Interviewer: The target is TsaE, a tRNA threonylcarbamoyladenosine biosynthesis protein from Bacteroidota: MKSLKVSNINEINKIASEFLKLTKNSRIYLFYGNMGSGKTTFIKALCKELGVTSDVTSPTFSIVNEYITKESKLIYHFYLYRLKDTQELLDTGFEEYIFSNCIIFIEWPEKSEEVIPEQSLSVYISIDKNGNRIIEF

The starting design is a 76-residue minibinder: MSAFDRFVRRYKRARSREEGVRIFREYLQEAYPELASSITVEDLDRAAERGGSRGLFLIYVALQREDRRRRRRRRR

Computed backbone of the complex, before any changes:
Amino acid sequence: MKSLKVSNINEINKIASEFLKLTKNSRIYLFYGNMGSGKTTFIKALCKELGVTSDVTSPTFSIVNEYITKESKLIYHFYLYRLKDTQELLDTGFEEYIFSNCIIFIEWPEKSEEVIPEQSLSVYISIDKNGNRIIEF
Amino acid sequence: MSAFDRFVRRYKRARSREEGVRIFREYLQEAYPELASSITVEDLDRAAERGGSRGLFLIYVALQREDRRRRRRRRR
Repeated sequence: MKSLKVSNINEINKIASEFLKLTKNSRIYLFYGNMGSGKTTFIKALCKELGVTSDVTSPTFSIVNEYITKESKLIYHFYLYRLKDTQELLDTGFEEYIFSNCIIFIEWPEKSEEVIPEQSLSVYISIDKNGNRIIEF
Repeated sequence: MSAFDRFVRRYKRARSREEGVRIFREYLQEAYPELASSITVEDLDRAAERGGSRGLFLIYVALQREDRRRRRRRRR
């Protein structure tokens, strides 16, 4: 298990870059953490380091957002907080994203773990006593 | 790159449903040797014909779920 600390927002891109180096063998990332722990903020930083120039926001009205990097690679960002059950996720064609070779970021994976490949990376984001973001993986 | 991700790359490059099914079966046997030993190319081809990649994915999910269940029963 590895751990990274974000002590202030100015560090987030540096920490995101280090995270990607440490996790270069991973493609599917599962983000766990309480509401407000900084999951979307960290995903924004990851997308920026991967070369996304468009806005990155949680897809709260849709289940998934698509981003395109400068090198024309696709990244998928799932937000499953409002998901009723696993069948709703499958109805989006989830298997096509899993079989896409694209990087996938999943927020709130708890309801759908049974259909997520075990070789995915679980990422836990929390806030310590001093207000620092702690990223464990 | 994970074994799953290597399998996905091969699967996406398959030139026919038959080739994709064989690649899928090879991965299932690698990942779940006991559970997948009785799964035939015919079983997977039927799943792929009926539901495409979703059909195959659901078989993968079923094996993963059963493997997790057996591992939990072995825990102390």

Where do they meet?

Designer: All structures and outcomes here are computed predictions, not measurements. The binder's first and fifth helices cover a hydrophobic target patch that includes I98, F99, V115 and P117. At its edge, target E118 pairs with binder R68 and R71. Each round is compared with the reference, the best design so far.

Interviewer: Do we sacrifice binding strength by swapping the binder's R to A at position 9, K to R at 12, R to L at 54 and R to V at 68?

Designer: Yes, predicted strength falls sharply. Leucine still touches target E95 but lacks arginine's complementary charge, and valine loses the salt bridge to target E118. Hydrogen bonds to target Q119 also disappear, so several losses may contribute.

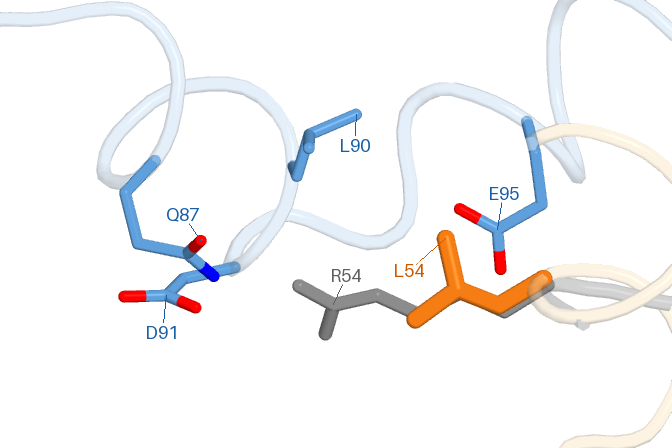
R to L at position 54 near target L90 and E95, with the old side chain gray, the new one orange and target residues blue. These views use one predicted model apiece and draw its polar contacts as dashes; only those that persist from model to model count as bonds in the text.

Interviewer: Would I get a better binder with S to P at position 2, F to Y at 4, F to L at 7 and V to I at 61?

Designer: No, a far worse one is predicted. Binder positions 2 and 4 lose their hydrogen bonds to target Q119, and the smaller L7 no longer rests against target F99. That probably loosens the start of the first helix.

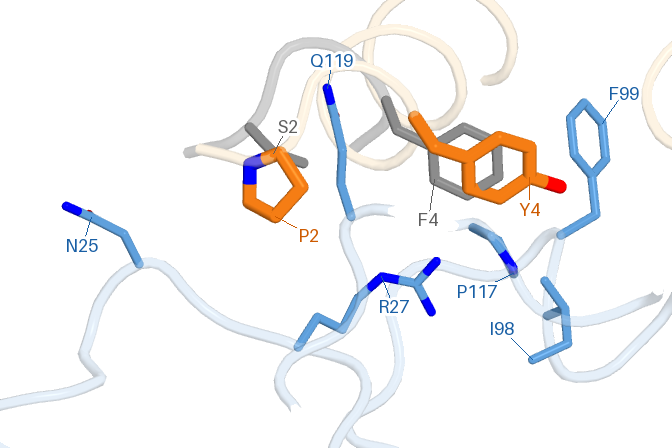
F to Y at position 4 and S to P at 2, with target I98, F99, P117 and Q119.

Interviewer: How would you classify binding after S to A at position 2, R to Q at 9, R to F at 54 and Y to N at 60?

Designer: Greatly decreased in the prediction, with no reliable placement of the binder. Judging from the old contacts alone, losing the ring against target P117 or the positive charge beside target E95 could matter.

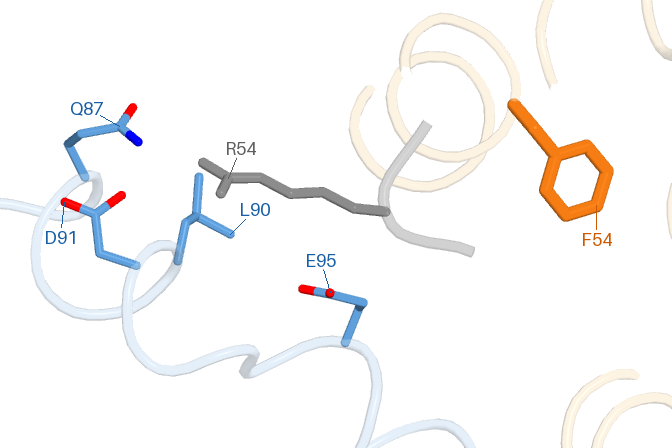
R to F at position 54, overlaid on the reference pose near target L90 and E95.

Interviewer: Suppose someone swaps F to Y at position 7, Y to D at 11, F to Y at 24 and Q to R at 64. Is that an upgrade?

Designer: No, a large predicted downgrade, and the pose is uncertain. All three original rings touch target F99, which may dislike more polar neighbors. The glutamine that hydrogen-bonds to the backbone of target I116 and E118 is gone too.

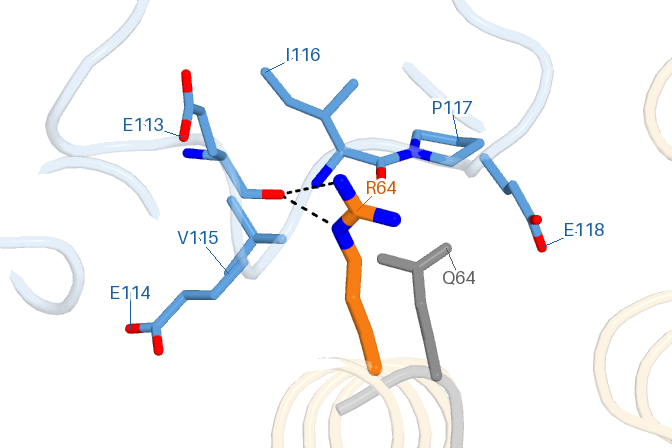
Q to R at position 64, with target I116, P117 and E118.

Interviewer: Is strength sacrificed by V to T at position 8, R to Y at 9, S to A at 53 and Y to F at 60?

Designer: No, predicted strength improves, and this becomes the reference. Threonine, shaped like valine but bearing a hydroxyl, stays against target F99 and adds a hydrogen bond to the target's S100 backbone. Binder Y9 settles against target N101, F60 keeps a ring on target P117, and A53 only grazes the surface. The gains apparently outweigh hydrogen bonds lost near the binder's N-terminus, though no single swap can take the credit.

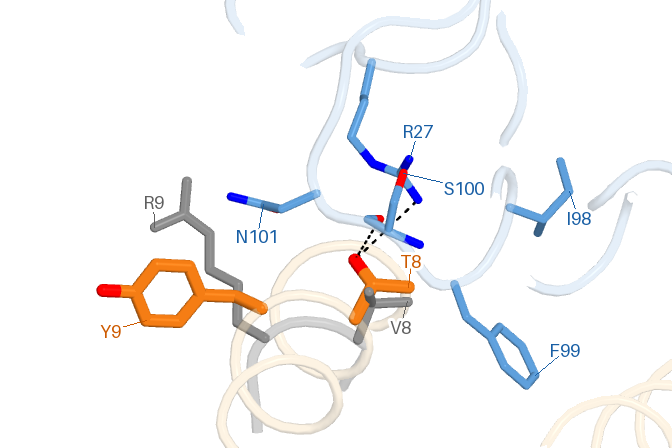
V to T at position 8 and R to Y at 9, with target F99, S100 and N101.

Interviewer: Would ordering Y to K at position 11, L to F at 58, Q to K at 64 and R to Q at 68 give me a better binder?

Designer: No, expect a much worse one, without a dependable pose. The swaps remove a ring from target F99 and replace two partners of target E118. Lysine cannot both donate and accept hydrogen bonds as binder Q64 can, which may contribute.

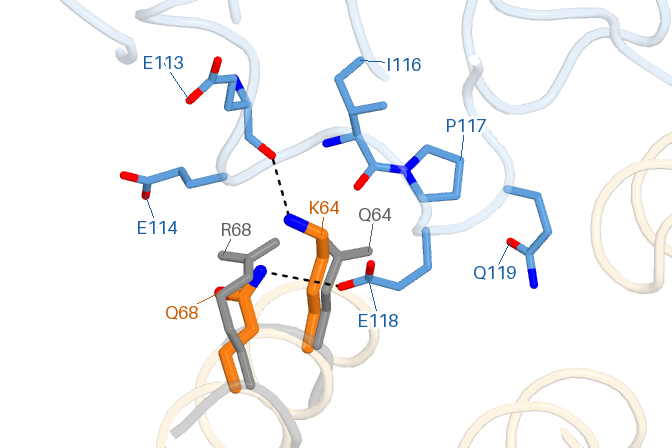
Q to K at position 64 and R to Q at 68, with target I116 and E118.

Interviewer: Classify the effect of Y to F at position 32, F to E at 60, R to P at 65 and R to L at 68.

Designer: Computed binding is greatly decreased, and the new contacts are unresolved. Proline may disrupt the fifth helix, glutamate puts charge where a ring meets target P117, and leucine cannot form a salt bridge with target E118.

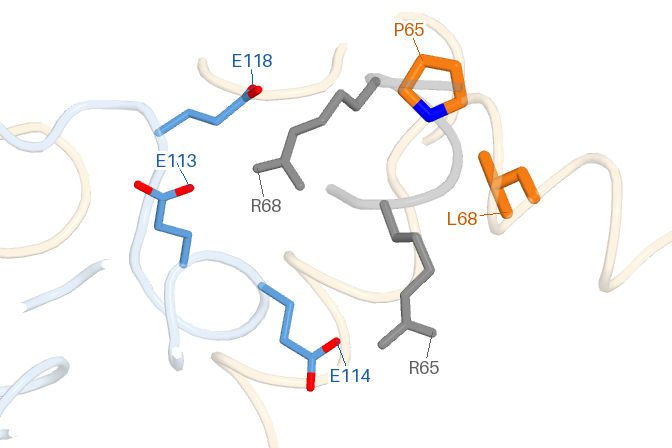
R to L at position 68 and R to P at 65, overlaid on the reference pose near target E114 and E118.

Interviewer: Suppose we take Y to W at position 11, Y to S at 27, V to N at 61 and R to Y at 68. An upgrade?

Designer: No, a steep modelled downgrade, with no trustworthy placement. In the reference, binder Y27 hydrogen-bonds to target Q119, V61 meets target V115, and R68 pairs with target E118. Their replacements respectively lack the reach, hydrophobicity and charge those contacts probably need.

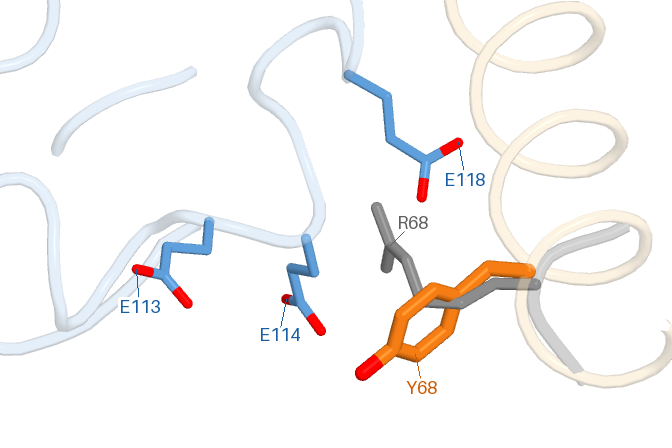
R to Y at position 68, overlaid on the reference pose near target E113, E114 and E118.

Interviewer: Do T to D at position 8, Y to L at 11, R to D at 54 and R to H at 71 cost binding strength?

Designer: Yes, heavily by prediction, leaving the pose in doubt. The reference's R54 bonds to the backbone of target L90 and forms a salt bridge with target E95. Aspartate would likely repel that glutamate, while mostly neutral histidine is a poorer partner for target E118.

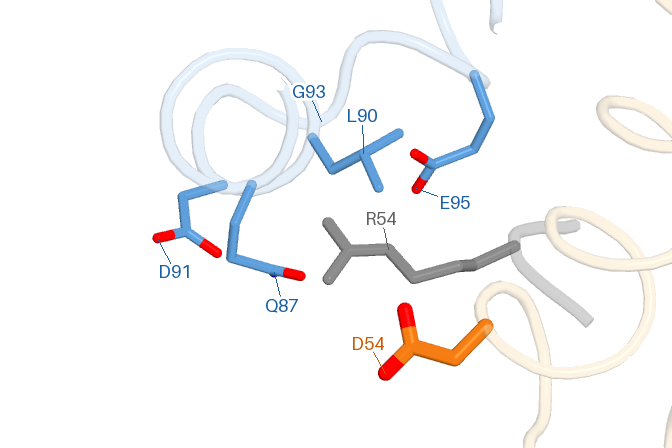
R to D at position 54, overlaid on the reference pose near target L90, D91 and E95.

Interviewer: Would K to Q at position 12, D to E at 43, G to N at 51 and D to A at 67 make a better binder?

Designer: Yes, a better one is predicted, and it becomes the reference. Where lysine only brushes target N101, glutamine hydrogen-bonds to the target's F99 backbone and lies against its S100 and N101. Alanine removes a negative charge near target E118, plausibly easing repulsion. Either could explain the gain; binder positions 43 and 51 make no lasting target contact.

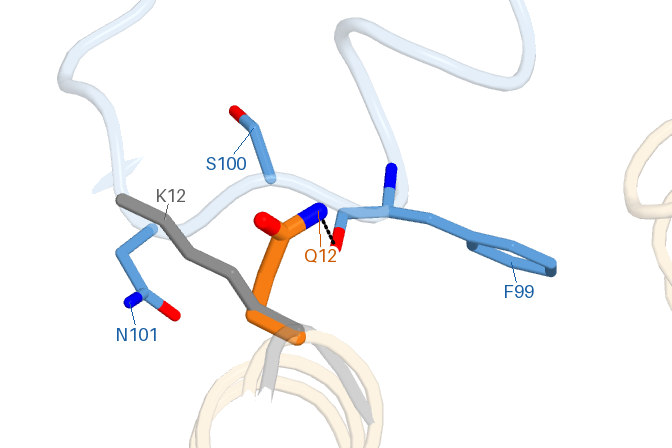
K to Q at position 12, with target F99, S100 and N101.

Interviewer: Is binding increased, decreased or unchanged by Q to M at position 12, F to Y at 24, R to A at 54 and R to V at 71?

Designer: Sharply decreased, as modelled, with no settled pose. Methionine's side chain cannot donate glutamine's hydrogen bond, and both arginine swaps remove salt-bridge partners, for target E95 and E118. Any of these could be responsible.

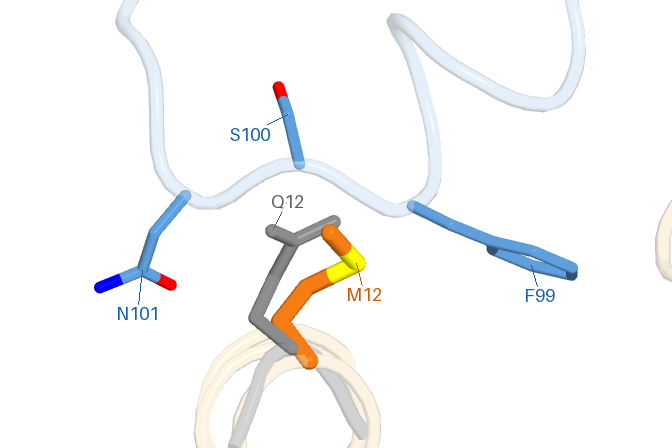
Q to M at position 12, with target F99, S100 and N101.

Interviewer: Say someone swaps T to Y at position 8, Y to N at 9, L to Y at 56 and R to H at 71. Does that upgrade binding?

Designer: No, a major downgrade is predicted, and the placement is unclear. Two bulky tyrosines might crowd target F99, and the binder gives up both T8's well-placed hydroxyl and R71's charge.

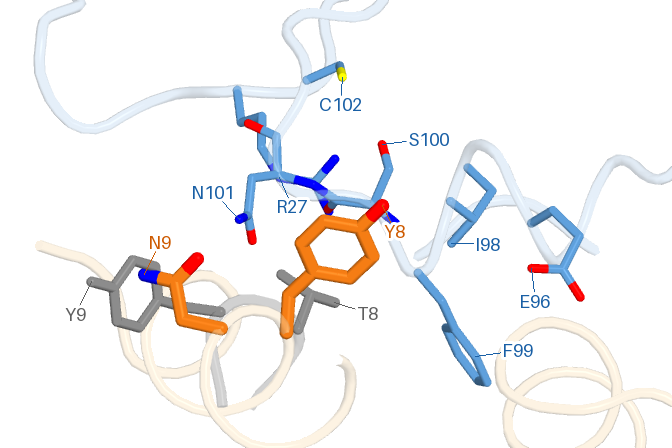
T to Y at position 8 and Y to N at 9, overlaid on the reference pose near target F99, S100 and N101.

Interviewer: Do we give up strength with T to V at position 8, Y to R at 9, Q to K at 12 and A to S at 53?

Designer: Yes, predicted strength drops. Restoring these starting residues removes hydrogen bonds to target F99, S100 and N101, and binder Y11 loses its packing against target F99. New bonds to target Q119 apparently do not compensate.

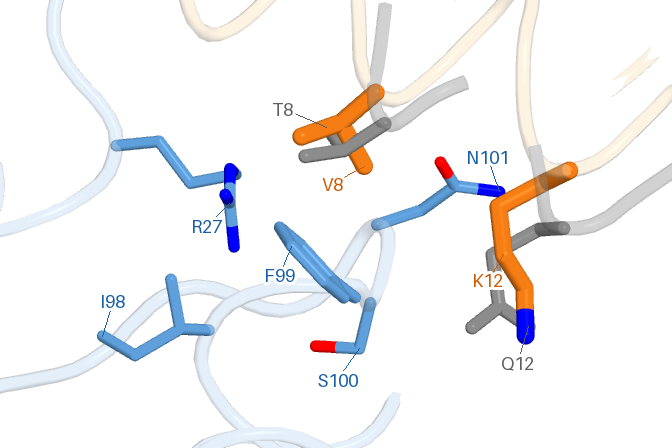
T to V at position 8 and Q to K at 12, with target F99, S100 and N101.

Interviewer: Would I do better ordering M to E at position 1, L to I at 56, Q to R at 64 and R to L at 65?

Designer: No, the expected binder is far worse, with no convincing pose. Of the replaced residues, only Q64 makes substantial target contact, so it is the leading suspect, though this round does not isolate it.

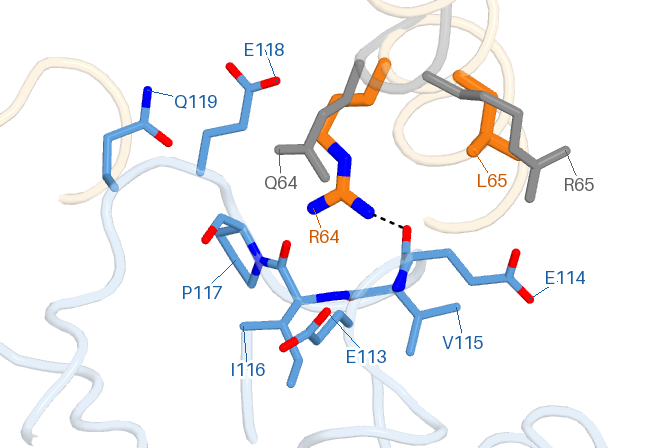
Q to R at position 64 and R to L at 65, with target E114, I116 and E118.

Interviewer: How do you classify M to Q at position 1, Y to M at 11, Q to R at 64 and R to H at 71?

Designer: Predicted binding is greatly decreased. Binder R64 bonds to the backbone of target E113 and I116 and gains a salt bridge to target E118, but binder positions 68 and 71 lose theirs. Target F99 also loses its packing with binder position 11 and its bond from Q12. One attractive new contact can come with several losses.

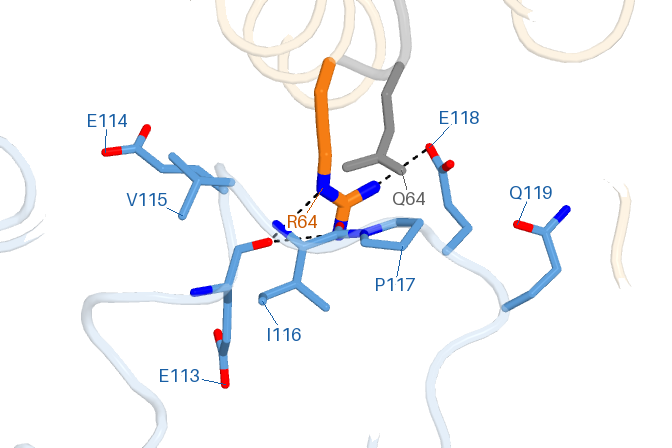
Q to R at position 64, with target E113, I116 and E118.

Interviewer: Suppose the swaps are T to V at position 8, Y to E at 9, Q to S at 12 and A to Q at 53. An upgrade?

Designer: No, more of a wash in the prediction, so the reference stays. The hydrogen bonds to the target's F99 to N101 stretch disappear, while binder V8 and Q53 rest against target F99. Unlike in the earlier round at these four positions, binder Y11 keeps its packing. The contacts don't fully explain the tie, but those bonds appear dispensable here.

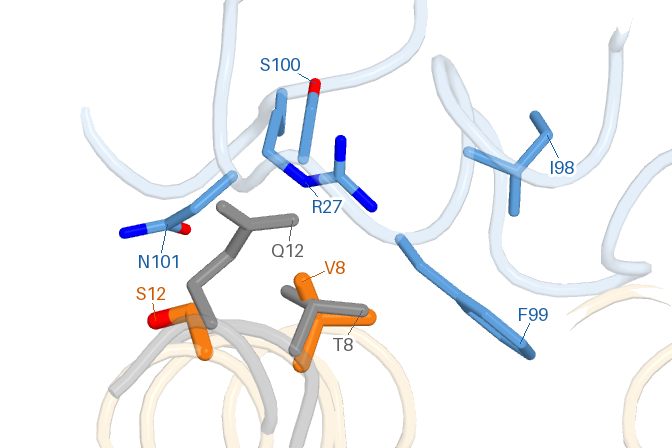
T to V at position 8 and Q to S at 12, with target F99, S100 and N101.

Interviewer: Do Y to K at position 27, R to L at 54, F to Y at 57 and R to H at 71 sacrifice strength?

Designer: Yes, the computed loss is large, and no pose is reliable. Binder F57 nestles among target L90, F94, I98, F99 and V115, where an added hydroxyl may be costly to bury. Two salt-bridging arginines also go, so the cause remains open.

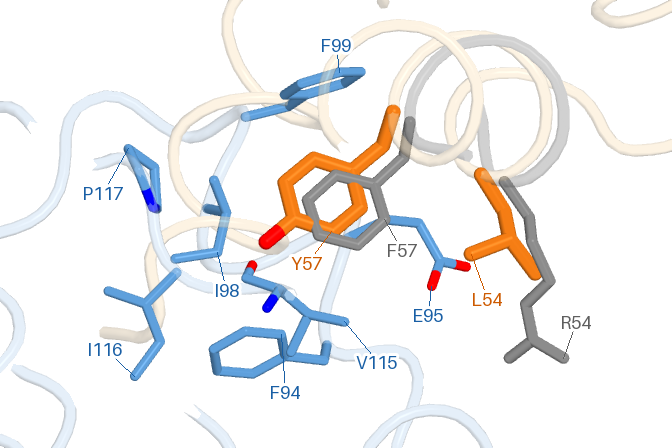
F to Y at position 57 and R to L at 54, overlaid on the reference pose near target F94, E95, I98 and V115.

Interviewer: Would ordering Y to K at position 32, A to I at 53, F to I at 57 and Q to S at 64 improve on what I have?

Designer: No, a far worse binder is predicted, its placement uncertain. Isoleucine probably cannot fill the space of binder F57's ring, and serine may be too short to reach the target backbone as Q64 does.

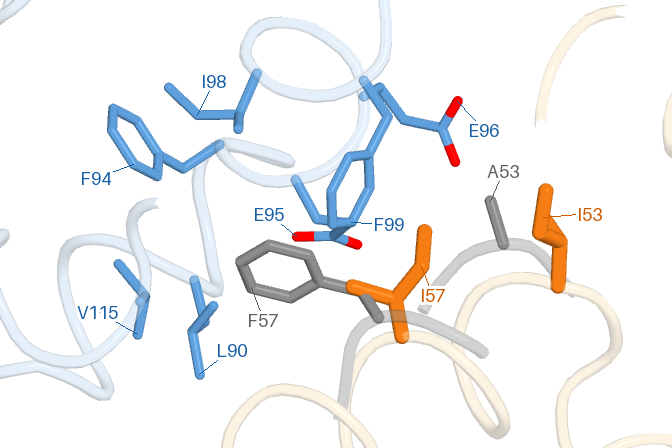
F to I at position 57 and A to I at 53, with target L90, F94, F99 and V115.

Interviewer: Which design comes out best overall?

Designer: The one from round ten, predicted to bind far better than the start, with a confidently modelled interface. It carries T8, Y9, A53 and F60 from round five, plus Q12, E43, N51 and A67: MSAFDRFTYRYQRARSREEGVRIFREYLQEAYPELASSITVEELDRAAERNGARGLFLIFVALQREARRRRRRRRR

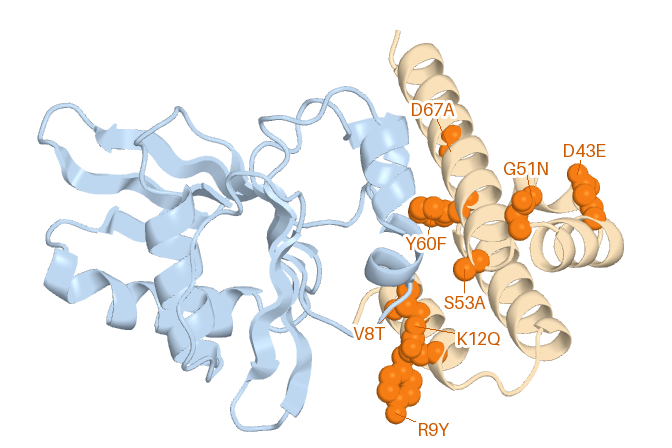
The final complex, with the target pale blue, the binder pale orange and side chains that differ from the start as orange spheres.

Interviewer: What does this target want from a binder?

Designer: The predictions favor a hydrophobic center with polar edges, although grouped swaps make each position's role an inference. In the center, they favor binder F57 in the hydrophobic patch, rings at 4, 7 and 11 around target F99, a ring at 60 on target P117, and V61 against target V115.

At the edges, they favor glutamine at binder position 64 for the target's I116 and E118 backbone, arginine at 54 for target E95, and arginines at 68 and 71 for target E118, with a neutral residue at 67. Binder D5 pairs with target R27 but is never varied. Binder T8, Y9 and Q12 suit the target's F99 to N101 stretch, though another combination there does about as well.

The predictions argue against stripping those arginines, placing acids beside the target's glutamates, replacing binder Y11, F57 or Q64, or putting proline in the fifth helix.